# Substitutions in an antibody Fv directed at an Enterococcus glyoxalase-family protein

The binder covers a surface made of a helix rich in glutamate, a neighbouring strand, and a loop that mixes acidic residues with a tyrosine and a leucine. This surface belongs to a glyoxalase/fosfomycin resistance/dioxygenase domain-containing protein from Enterococcus, and the sequence used may be one domain of it. All structures and binding effects described here are computed, and none has been measured.

Target sequence: MYQQLTANLMVDSIEETLVFYQEKLSFSLVASVPNDEGYLQFAIVEKDGLHLMFQERRNLIKEYPMLETSATKPGITLFIKVTDFDQLYQSLKSNVTLAADLHETFYGTKEFAILDNSGYVLTFAES

Starting design: VH: QVQLQQPGADLVRPGVSVKLSCKASGYTFTEYFMNWVKQRPGQGLEWIGMINPSDGKARLSQKFKDKATLTVDKSSSTAYMQLSSPTSEDSAVYYCARYDVAYRILDYWGQGTLVTVSA VL: DIVLTQSPASLTVSLGQRATISCRASKSLKRLKYNQMEWYQQKPGQPPKLLIYRASTLQSGIPARFSGSGSRTDFTLTINPVEADDVATYYCQQTVKLPYTFGGGTKLEIK

Predicted starting complex, target first:
Amino acid sequence: MYQQLTANLMVDSIEETLVFYQEKLSFSLVASVPNDEGYLQFAIVEKDGLHLMFQERRNLIKEYPMLETSATKPGITLFIKVTDFDQLYQSLKSNVTLAADLHETFYGTKEFAILDNSGYVLTFAES
Amino acid sequence: QVQLQQPGADLVRPGVSVKLSCKASGYTFTEYFMNWVKQRPGQGLEWIGMINPSDGKARLSQKFKDKATLTVDKSSSTAYMQLSSPTSEDSAVYYCARYDVAYRILDYWGQGTLVTVSA
Amino acid sequence: DIVLTQSPASLTVSLGQRATISCRASKSLKRLKYNQMEWYQQKPGQPPKLLIYRASTLQSGIPARFSGSGSRTDFTLTINPVEADDVATYYCQQTVKLPYTFGGGTKLEIK
């Protein structure tokens, strides 16, 4: 039985990614693993029970060499259903780069999308 | 409001280990590392090490590897530093300081504990 | 270990004038886009207080008369204008590489 799915995002700097997710999206740091030089190689963040993982690019490639790349190139997007949608949109719209501005789907639900500090697209949708 | 509470003073006999405490409040204890810093009277600041409360793993400067042991008690949000085999060279103020892992800074400091090792 | 050398060891300035404190690192403090270097103020009987991080970013609640500049190995804390409340010892710190290290301190006095 599968119990939980959590995305592990390749990033160039976990420290800079934590600044973005903590300050712009109100995530909290749950765990972090520094390398021998004291820079983070892995971190877990949480908000409202939802978890995301970040892994530093060179460390991730060392673990999974098939992911070899000279630069982080986001190949997934994240879709996040939220309550208090209007409040979230107003708090974010002028504080982050929008990937897609506020719009309504043909089902009548509202969405918008942002870019995080690494170029990952996060879509927020009205529940 | 973030607070790091340390006892003001501790008088220690030579050779008798001492355990210093730092009680954190006003933030999620496991989200930040705890650092320890030494300052001898009239002298500068010296980094001892840091501990990650989420997994209990510590990093110490080489100078302090045989002198200091860092631990945490997550249930009480308290960090500890034990000084083994104190000598007069260990007489100092010992600060705990909260370490923001994203900015890599010591943003909040305790008031320090003055350790005096009697000659 | 990265050695931070502060100069001068002490300085005396008049109220309203500029104070300049230097910190020189034995190795570059730059990683990626940031210089990982901090300035602290310490008054007698008190813990250090963070003034500036990443070499030039002012900590919340610190007056704008404090500023930091420099890159890689050479850094400067500037206090302009100096006020009576600024009598303290100032320390630089690097947090680019373990073990983290502090400068020797600069004592500021007002004549």
């Amino acid at each position: 039985m599968y119990q939980q799915l959590t995305a592990n995002l390749m990033v160039d700097s976990i420290e800079e990614t934590l600044v973005f997710y903590q300050e712009k999206l109100s995530f909290s740091l749950v765990a972090s693993v520094p390398n021998d030089e004291g820079y983070l190689q892995f971190a877990i963040v949480e908000k409202d029970g939802l978890h995301l993982m970040f892994q530093e690019r060179r460390n991730l490639i060392k673990e999974y060499p098939m992911l070899e790349t000279s630069a982080t190139k986001p190949g997934i997007t994240l879709f996040i259903k939220v309550t208090d949608f209007d409040q979230l949109y107003q708090s974010l719209k002028s504080n982050v780069t929008l990937a897609a501005d506020l719009h309504e789907t043909f089902y009548g639900t509202k969405e918008f999308a942002i870019l995080d500090n690494s170029g990952y697209v996060l879509t927020f949708a009205e529940s | 409001q973030v607070q790091l509470q340390q006892p003001g003073a501790d008088l220690v006999r030579p050779g008798v280990s001492v355990k210093l405490s730092c009680k954190a409040s006003g933030y999620t204890f496991t989200e930040y590392f705890m650092n320890w810093v030494k300052q001898r009277p009239g002298q500068g600041l010296e980094w001892i090490g840091m501990i990650n409360p989420s997994d209990g793993k510590a990093r110490l400067s080489q100078k302090f590897k045989d002198k200091a042991t860092l631990t945490v008690d997550k249930s009480s949000s308290t960090a500890y530093m034990q000084l083994s085999s104190p000598t007069s060279e260990d007489s100092a103020v010992y600060y705990c300081a909260r370490y923001d892992v994203a900015y890599r800074i010591l943003d909040y400091w305790g008031q320090g504990t003055l350790v005096t090792v009697s000659a | 270990d990265i050695v931070l050398t502060q100069s001068p060891a002490s300085l005396t300035v008049s109220l309203g004038q500029r104070a300049t404190i230097s910190c020189r690192a034995s190795k570059s403090l730059k990683r990626l886009k940031y210089n990982q270097m901090e300035w602290y103020q310490q008054k007698p009987g008190q813990p250090p207080k963070l003034l500036i991080y990443r070499a030039s970013t002012l900590q919340s609640g610190i007056p704008a008369r404090f500023s930091g500049s420099g890159s890689r190995t050479d850094f400067t804390l500037t206090i302009n204008p100096v006020e009576a409340d600024d009598v303290a010892t100032y320390y630089c710190q690097q947090t680019v590489k373990l073990p983290y290290t502090f400068g020797g301190g600069t004592k500021l006095e007002i004549k």

The binder is an antibody Fv with heavy-chain (HC) and light-chain (LC) variable domains, each numbered sequentially along its own chain. Residues without a chain label belong to the target. Each mutant is built from, and compared with, the best design so far, called the working design.

At the start, HC CDR-H3 lies against the helix (E15, L18, V19 and E23) and reaches the loop at G38, Y39 and L40. CDR-H1 and CDR-H2 meet Q22, the strand and the beginning of the loop, while the LC contacts E16 and the stretch from E37 to Y39.

## 1. LC Y34Q

Introducing LC Y34Q produces little shift in predicted binding. In CDR-L1, the tyrosine packs against E16, whereas glutamine only grazes it. Elsewhere, LC R54 gains a salt bridge to E16, and HC E31 loses its hydrogen bond to Q22. The gain and losses may roughly cancel, and the starting sequence remains the working design.

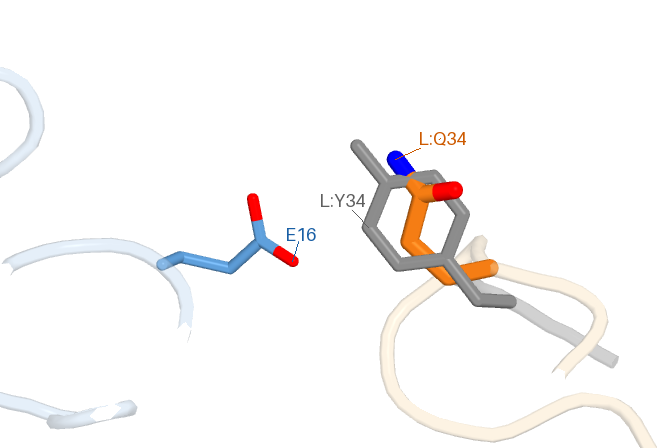
LC Y34Q beside E16, with the old side chain in gray, the new one in orange and the target in blue. Only one of the repeated predictions is pictured each time, with dashes for its possible hydrogen bonds; a bond that most other predictions lack is treated as absent in the text.

## 2. HC R104W

HC R104W, compared with the working design, is predicted to reduce affinity sharply. This CDR-H3 arginine forms a salt bridge with E15, donates a hydrogen bond to the G38 backbone, and packs against E15 and Y39, linking the target's helix and loop. The tryptophan mutant has no reliable bound structure, so its contacts are unknown. A bulky neutral ring is presumably a poor replacement for a flexible, positively charged side chain next to a glutamate. Arginine stays.

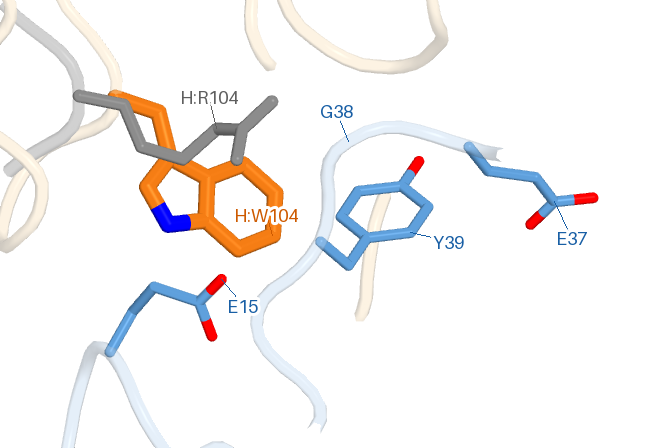
HC R104W with target residues E15, E37, G38 and Y39.

## 3. HC V101L

HC V101L is notable because it severely impairs predicted binding. Valine at this CDR-H3 position packs against L40, and leucine does too, so the contacts do not explain the drop. The space may be too tight for an extra carbon, or the CDR may depend on the shape of the β-branched valine. The substitution is rejected.

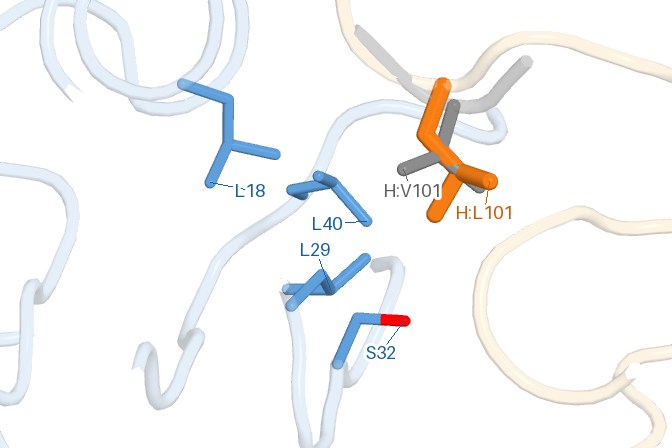
HC V101L with target residues L18, L29, S32 and L40.

## 4. HC R104L

With HC R104L, the binder is expected to bind far less tightly. As with tryptophan, the mutant cannot be placed on the target with confidence. Leucine could mimic the hydrocarbon stem of arginine, but it can neither pair with E15 nor donate a side-chain hydrogen bond to G38. The similar results for an aromatic and an aliphatic replacement suggest that the charged tip matters, and the working design is unchanged.

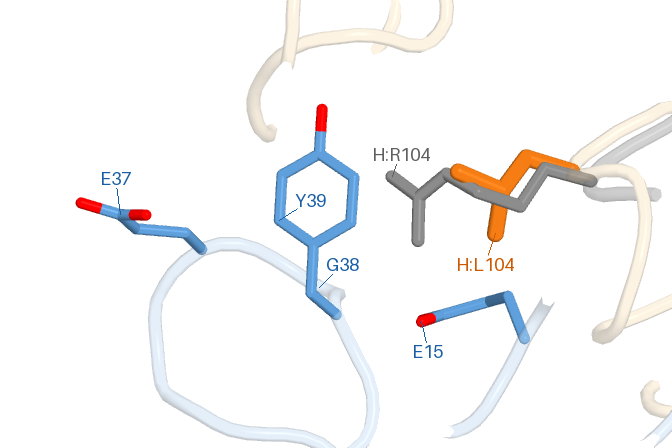
HC R104L with target residues E15, E37, G38 and Y39.

## 5. LC L32K and LC Q36R

Taken together, LC L32K and LC Q36R appear to favor binding in the prediction. Both lie in CDR-L1. LC L32 only brushes S13, while the lysine replacing it forms a hydrogen bond to the D12 backbone. LC Q36 has no persistent target contact, and the arginine just reaches Y39. The mutant also brings LC R31 close to the target's R58, a potentially repulsive pairing.

Added positive charge plausibly suits this acidic surface, but neither substitution is tested alone, so the gain belongs to the pair. Both enter the working design.

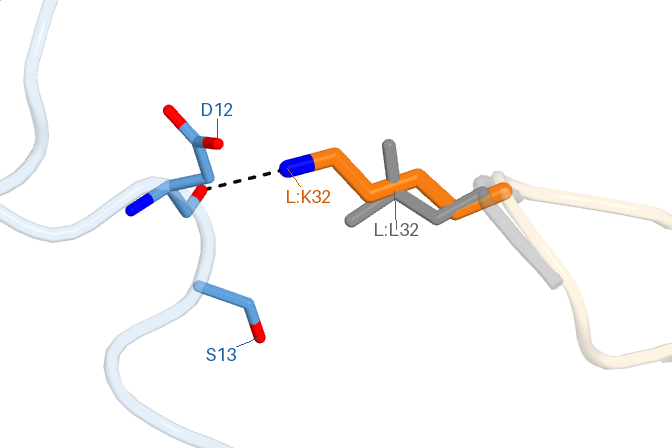
LC L32K with target residues D12 and S13.

## 6. HC A102K

In this model, HC A102K leaves the binder about as good at binding the target as before. The CDR-H3 alanine packs against L18, whereas lysine extends along the helix and touches E15, L18, V19, Q22 and E23. HC E31 also gains packing against S28. Despite the neighbouring glutamates, the lysine forms no salt bridge, and the cost of restraining and partly burying it may offset the wider contact. Alanine is retained.

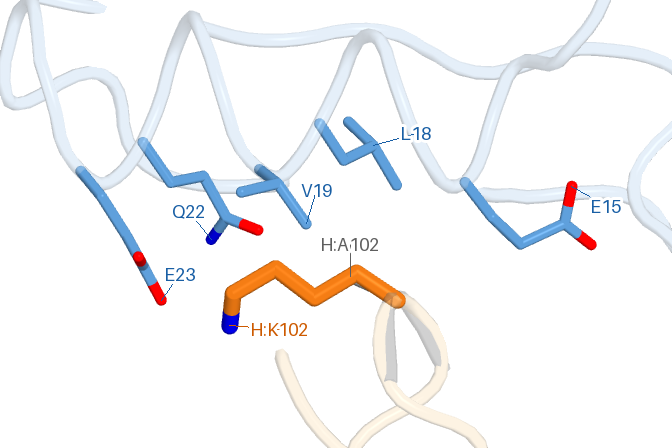
HC A102K with target residues E15, L18, V19, Q22 and E23.

## 7. HC S54V

Introducing HC S54V gives an improvement in predicted binding. The serine in CDR-H2 makes only glancing contact with V30, A31 and S32 on the target's strand, while valine packs against A31. A small hydrophobic side chain is a reasonable match for the alanine methyl group. The close approach of LC R31 to R58 also disappears, which may contribute. HC V54 is carried forward.

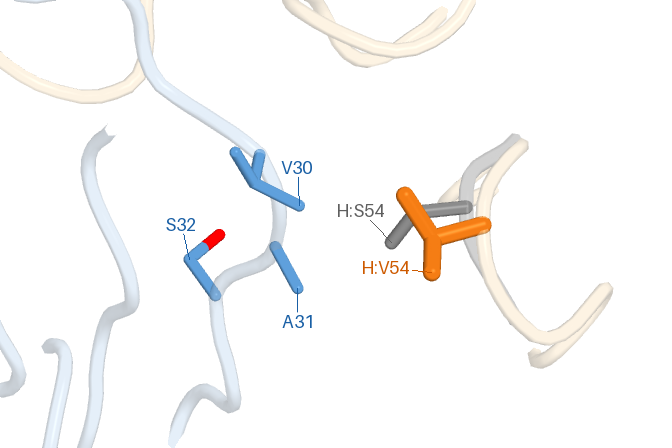
HC S54V with target residues V30, A31 and S32.

## 8. LC N35D

LC N35D, compared with the working design, is predicted to roughly preserve affinity. Neither asparagine nor aspartate at this CDR-L1 position keeps a contact with the target. The added negative charge is probably too far from the acidic surface to matter, and the substitution is not adopted.

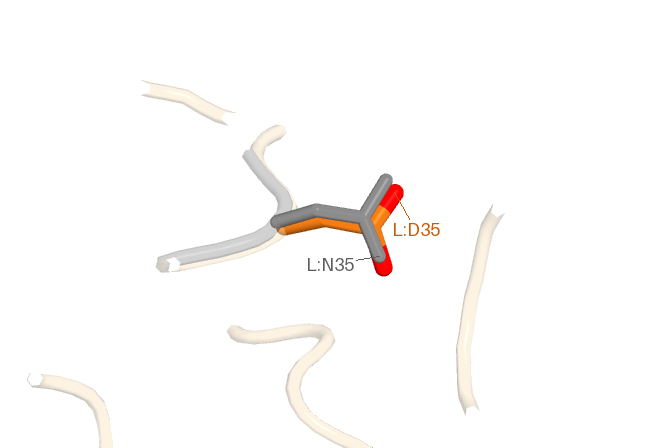
LC N35D, with no target residue near enough to be drawn.

## 9. LC K33E

LC K33E is of interest because it hardly moves predicted binding, although it reverses a charge in CDR-L1. The lysine forms a salt bridge with E16 in the starting design, but in the working design it makes only marginal contact. Glutamate therefore removes little, and the negative charge it places near E16 carries no evident penalty, perhaps because water screens it. The working design keeps the lysine.

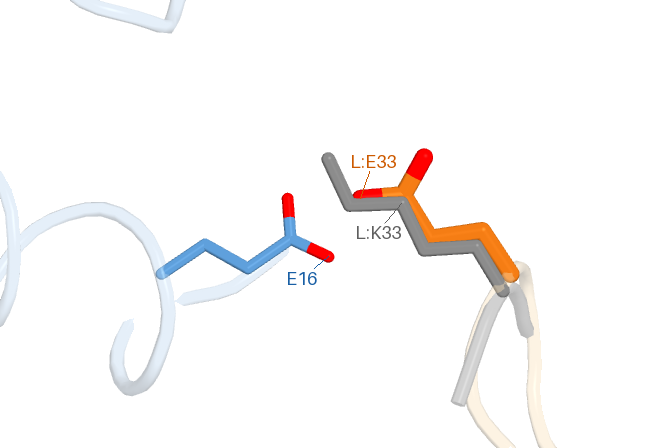
LC K33E beside target residue E16.

## 10. LC V96H

With LC V96H, the binder is expected to bind more tightly. Valine at this CDR-L3 position engages Y39 only through a backbone hydrogen bond. Histidine keeps that bond, adds a side-chain hydrogen bond, and packs against the tyrosine, as its polar aromatic ring is well suited to do.

The neighbouring residues gain contacts as well. LC K97 now packs against E37 and forms a salt bridge with it, and LC L98 makes a backbone-to-backbone hydrogen bond with E37. Histidine thus seems to seat CDR-L3 more closely against the target's loop, and it joins the working design.

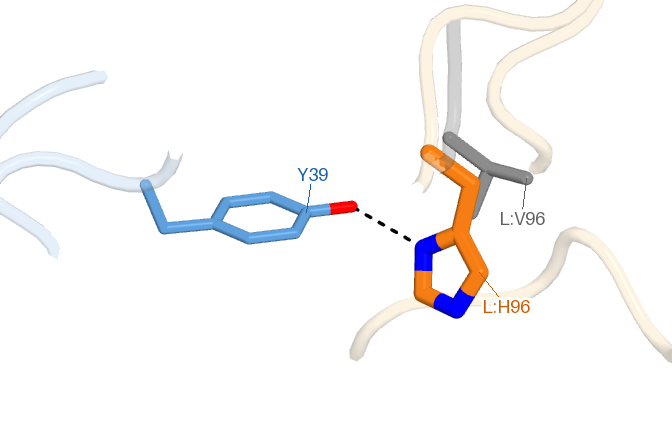
LC V96H beside target residue Y39.

## 11. HC F33L and HC Y99R

In combination, HC F33L and HC Y99R appear to strongly disfavor predicted binding. HC F33, in CDR-H1, packs against P34, a common pairing of an aromatic ring with proline. HC Y99, in CDR-H3, has only slight contact with G38. No dependable complex is obtained for the mutant. Leucine may cover the proline less well, or arginine may disturb the base of CDR-H3, but the effects cannot be separated. Both substitutions are discarded.

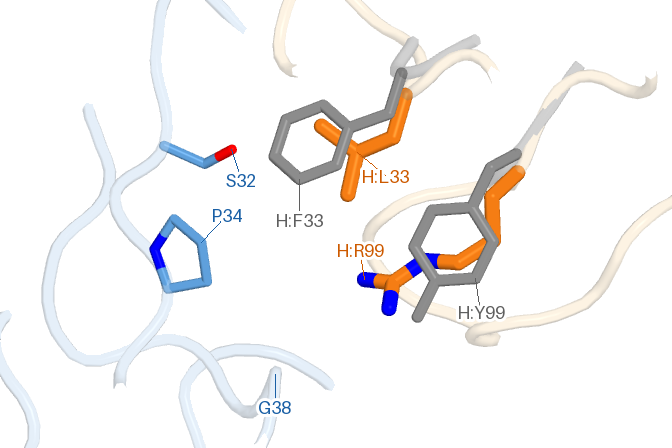
HC F33L and HC Y99R with target residues S32, P34 and G38.

## 12. HC V101R

In this model, HC V101R leaves the binder much worse at binding the target. Valine packs against L40, whereas the arginine mutant has no well-defined binding position. A long, charged side chain is likely to fit poorly against this hydrophobic residue. Since leucine also fares badly, size or shape probably matters here as well as hydrophobicity. Valine is kept.

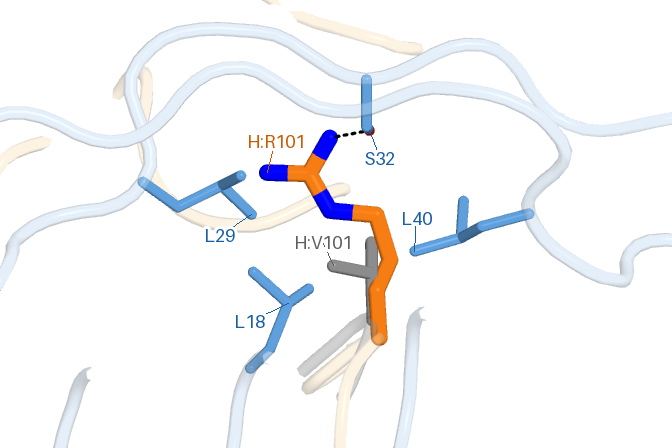
HC V101R with target residues L18, L29, S32 and L40.

## 13. LC K97Y

Introducing LC K97Y brings no clear change in predicted binding. The CDR-L3 lysine packs against E37 and forms a salt bridge with it. Tyrosine gives up the charge pair but packs against both E37 and Y39. The broader packing may make up for the lost salt bridge, and with no net gain the lysine stays.

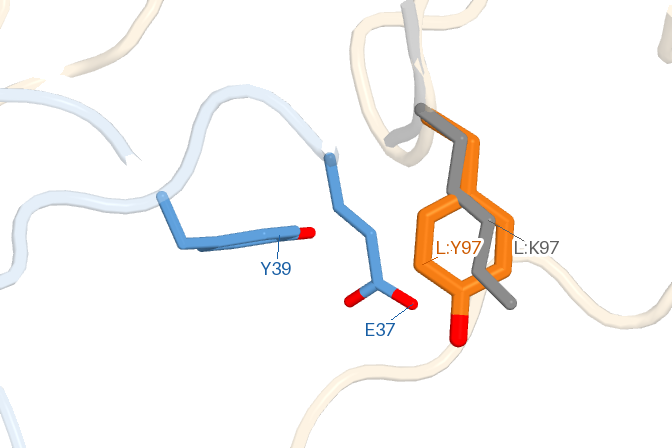
LC K97Y with target residues E37 and Y39.

## 14. HC R104S

HC R104S, compared with the working design, is predicted to reduce affinity. Serine holds no lasting target contact, so the arginine's interactions with E15, G38 and Y39 are all lost. HC E31 also loses its hydrogen bond to Q22, HC R59 its bond to the N35 backbone, and LC H96 its packing against Y39. A new salt bridge from HC R59 to D36 and packing of LC R36 against Y39 do not appear to compensate.

The decline is milder than the earlier ones with tryptophan and leucine, possibly because a small polar residue is easier to accommodate. All three replacements lack the positive charge that pairs with E15, and arginine remains in place.

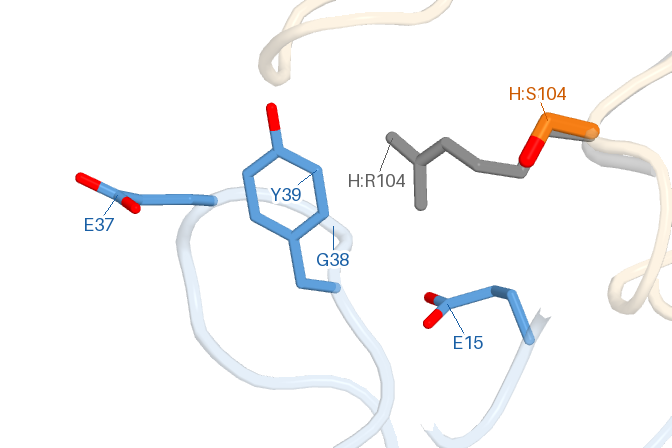
HC R104S with target residues E15, E37, G38 and Y39.

## 15. LC R54K

LC R54K is informative because it leaves predicted binding essentially unchanged. The CDR-L2 arginine only skims V19, and the shorter lysine has no consistent target contact. The substitution conserves charge at a position that seems peripheral in this design, and it is not taken forward.

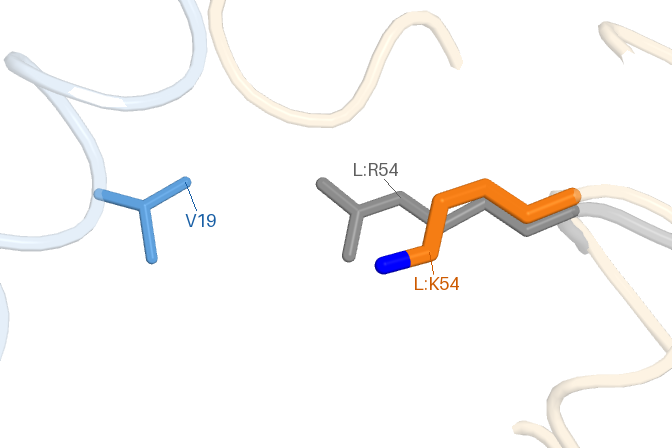
LC R54K beside target residue V19.

## 16. HC F33W and LC H96V

With HC F33W and LC H96V, the binder is expected to bind less tightly. In CDR-H1, tryptophan keeps the packing against P34, reaches L40 and forms a hydrogen bond to S32. HC E31 gains packing against S28, while HC R59 loses its hydrogen bond to the P34 backbone. In CDR-L3, the return to valine leaves only the backbone hydrogen bond to Y39, and LC K97 loses both its packing and its salt bridge with E37.

Undoing the favorable histidine substitution could account for the decline, but tryptophan is not tested alone and its own effect is unresolved. Neither change is kept.

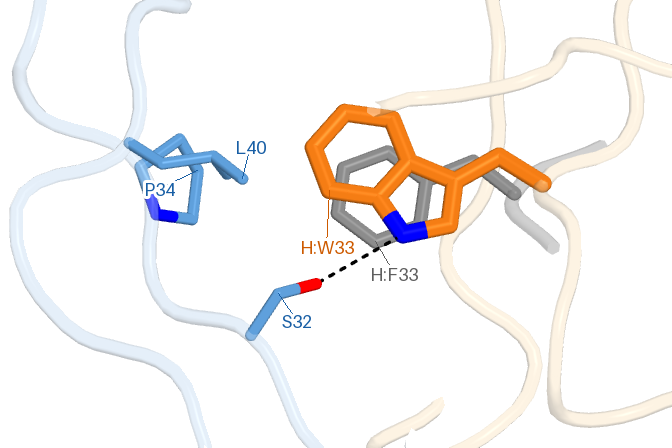
HC F33W with target residues S32, P34 and L40.

## 17. LC L98Y

Taken on its own, LC L98Y appears to be neutral for predicted binding. The CDR-L3 leucine packs against E37 and G38 and shares a backbone hydrogen bond with E37. Tyrosine extends the packing to D36, but that hydrogen bond is lost. HC R59 trades its hydrogen bonds to the P34 and N35 backbone for a salt bridge with D36, LC K33 regains its salt bridge with E16, and LC K97 stops packing against E37. These exchanges seem to balance, and leucine is retained.

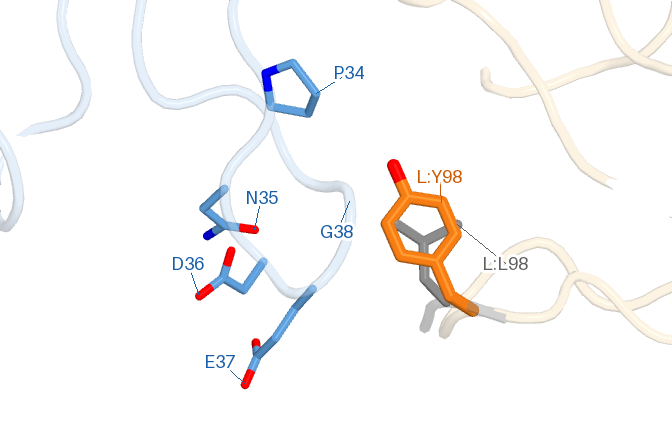
LC L98Y with target residues P34, N35, D36, E37 and G38.

## The best design

The best design is the one reached with mutant 10, carrying LC L32K, LC Q36R, HC S54V and LC V96H. It is predicted to bind far better than the starting design, and its interface is modelled with confidence.

Final design: VH: QVQLQQPGADLVRPGVSVKLSCKASGYTFTEYFMNWVKQRPGQGLEWIGMINPVDGKARLSQKFKDKATLTVDKSSSTAYMQLSSPTSEDSAVYYCARYDVAYRILDYWGQGTLVTVSA VL: DIVLTQSPASLTVSLGQRATISCRASKSLKRKKYNRMEWYQQKPGQPPKLLIYRASTLQSGIPARFSGSGSRTDFTLTINPVEADDVATYYCQQTHKLPYTFGGGTKLEIK

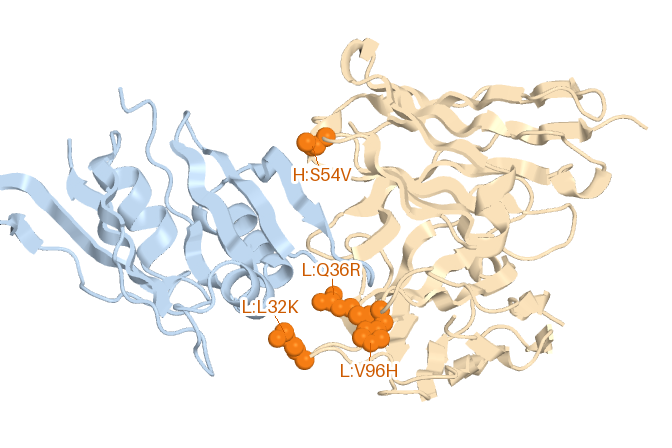
The whole final complex, with the target in pale blue, the binder in pale orange and the side chains that differ from the start as orange spheres.

## What the predictions favor on this target

The predictions point to CDR-H3 as the core of the interface. They favor arginine at HC 104, where it pairs with E15 and engages G38 and Y39, and a compact valine at HC 101 against L40. Neutral replacements for that arginine and larger replacements for that valine are best avoided. Alanine is sufficient at HC 102, against L18. HC Y103 packs against V19 and E23 and forms a hydrogen bond to E23, although it is never varied.

Along the strand, the predictions favor a small hydrophobic residue at HC 54 against A31. HC F33 covers P34, and the evidence on replacing it comes only from double mutants. HC E31, HC N52 and HC R59 supply hydrogen bonds, largely to the target's backbone, and their importance is untested.

On the LC, histidine is favored at position 96, where it both packs against Y39 and hydrogen-bonds to it. LC 97 and LC 98, beside E37, each tolerate tyrosine without a predicted gain. The basic pair LC K32 and LC R36 is also favored, though neither is among the main contacts of the final model. The changes tried at LC 33, 34, 35 and 54 make little difference, so those positions seem to offer more freedom than the closely fitted residues of CDR-H3.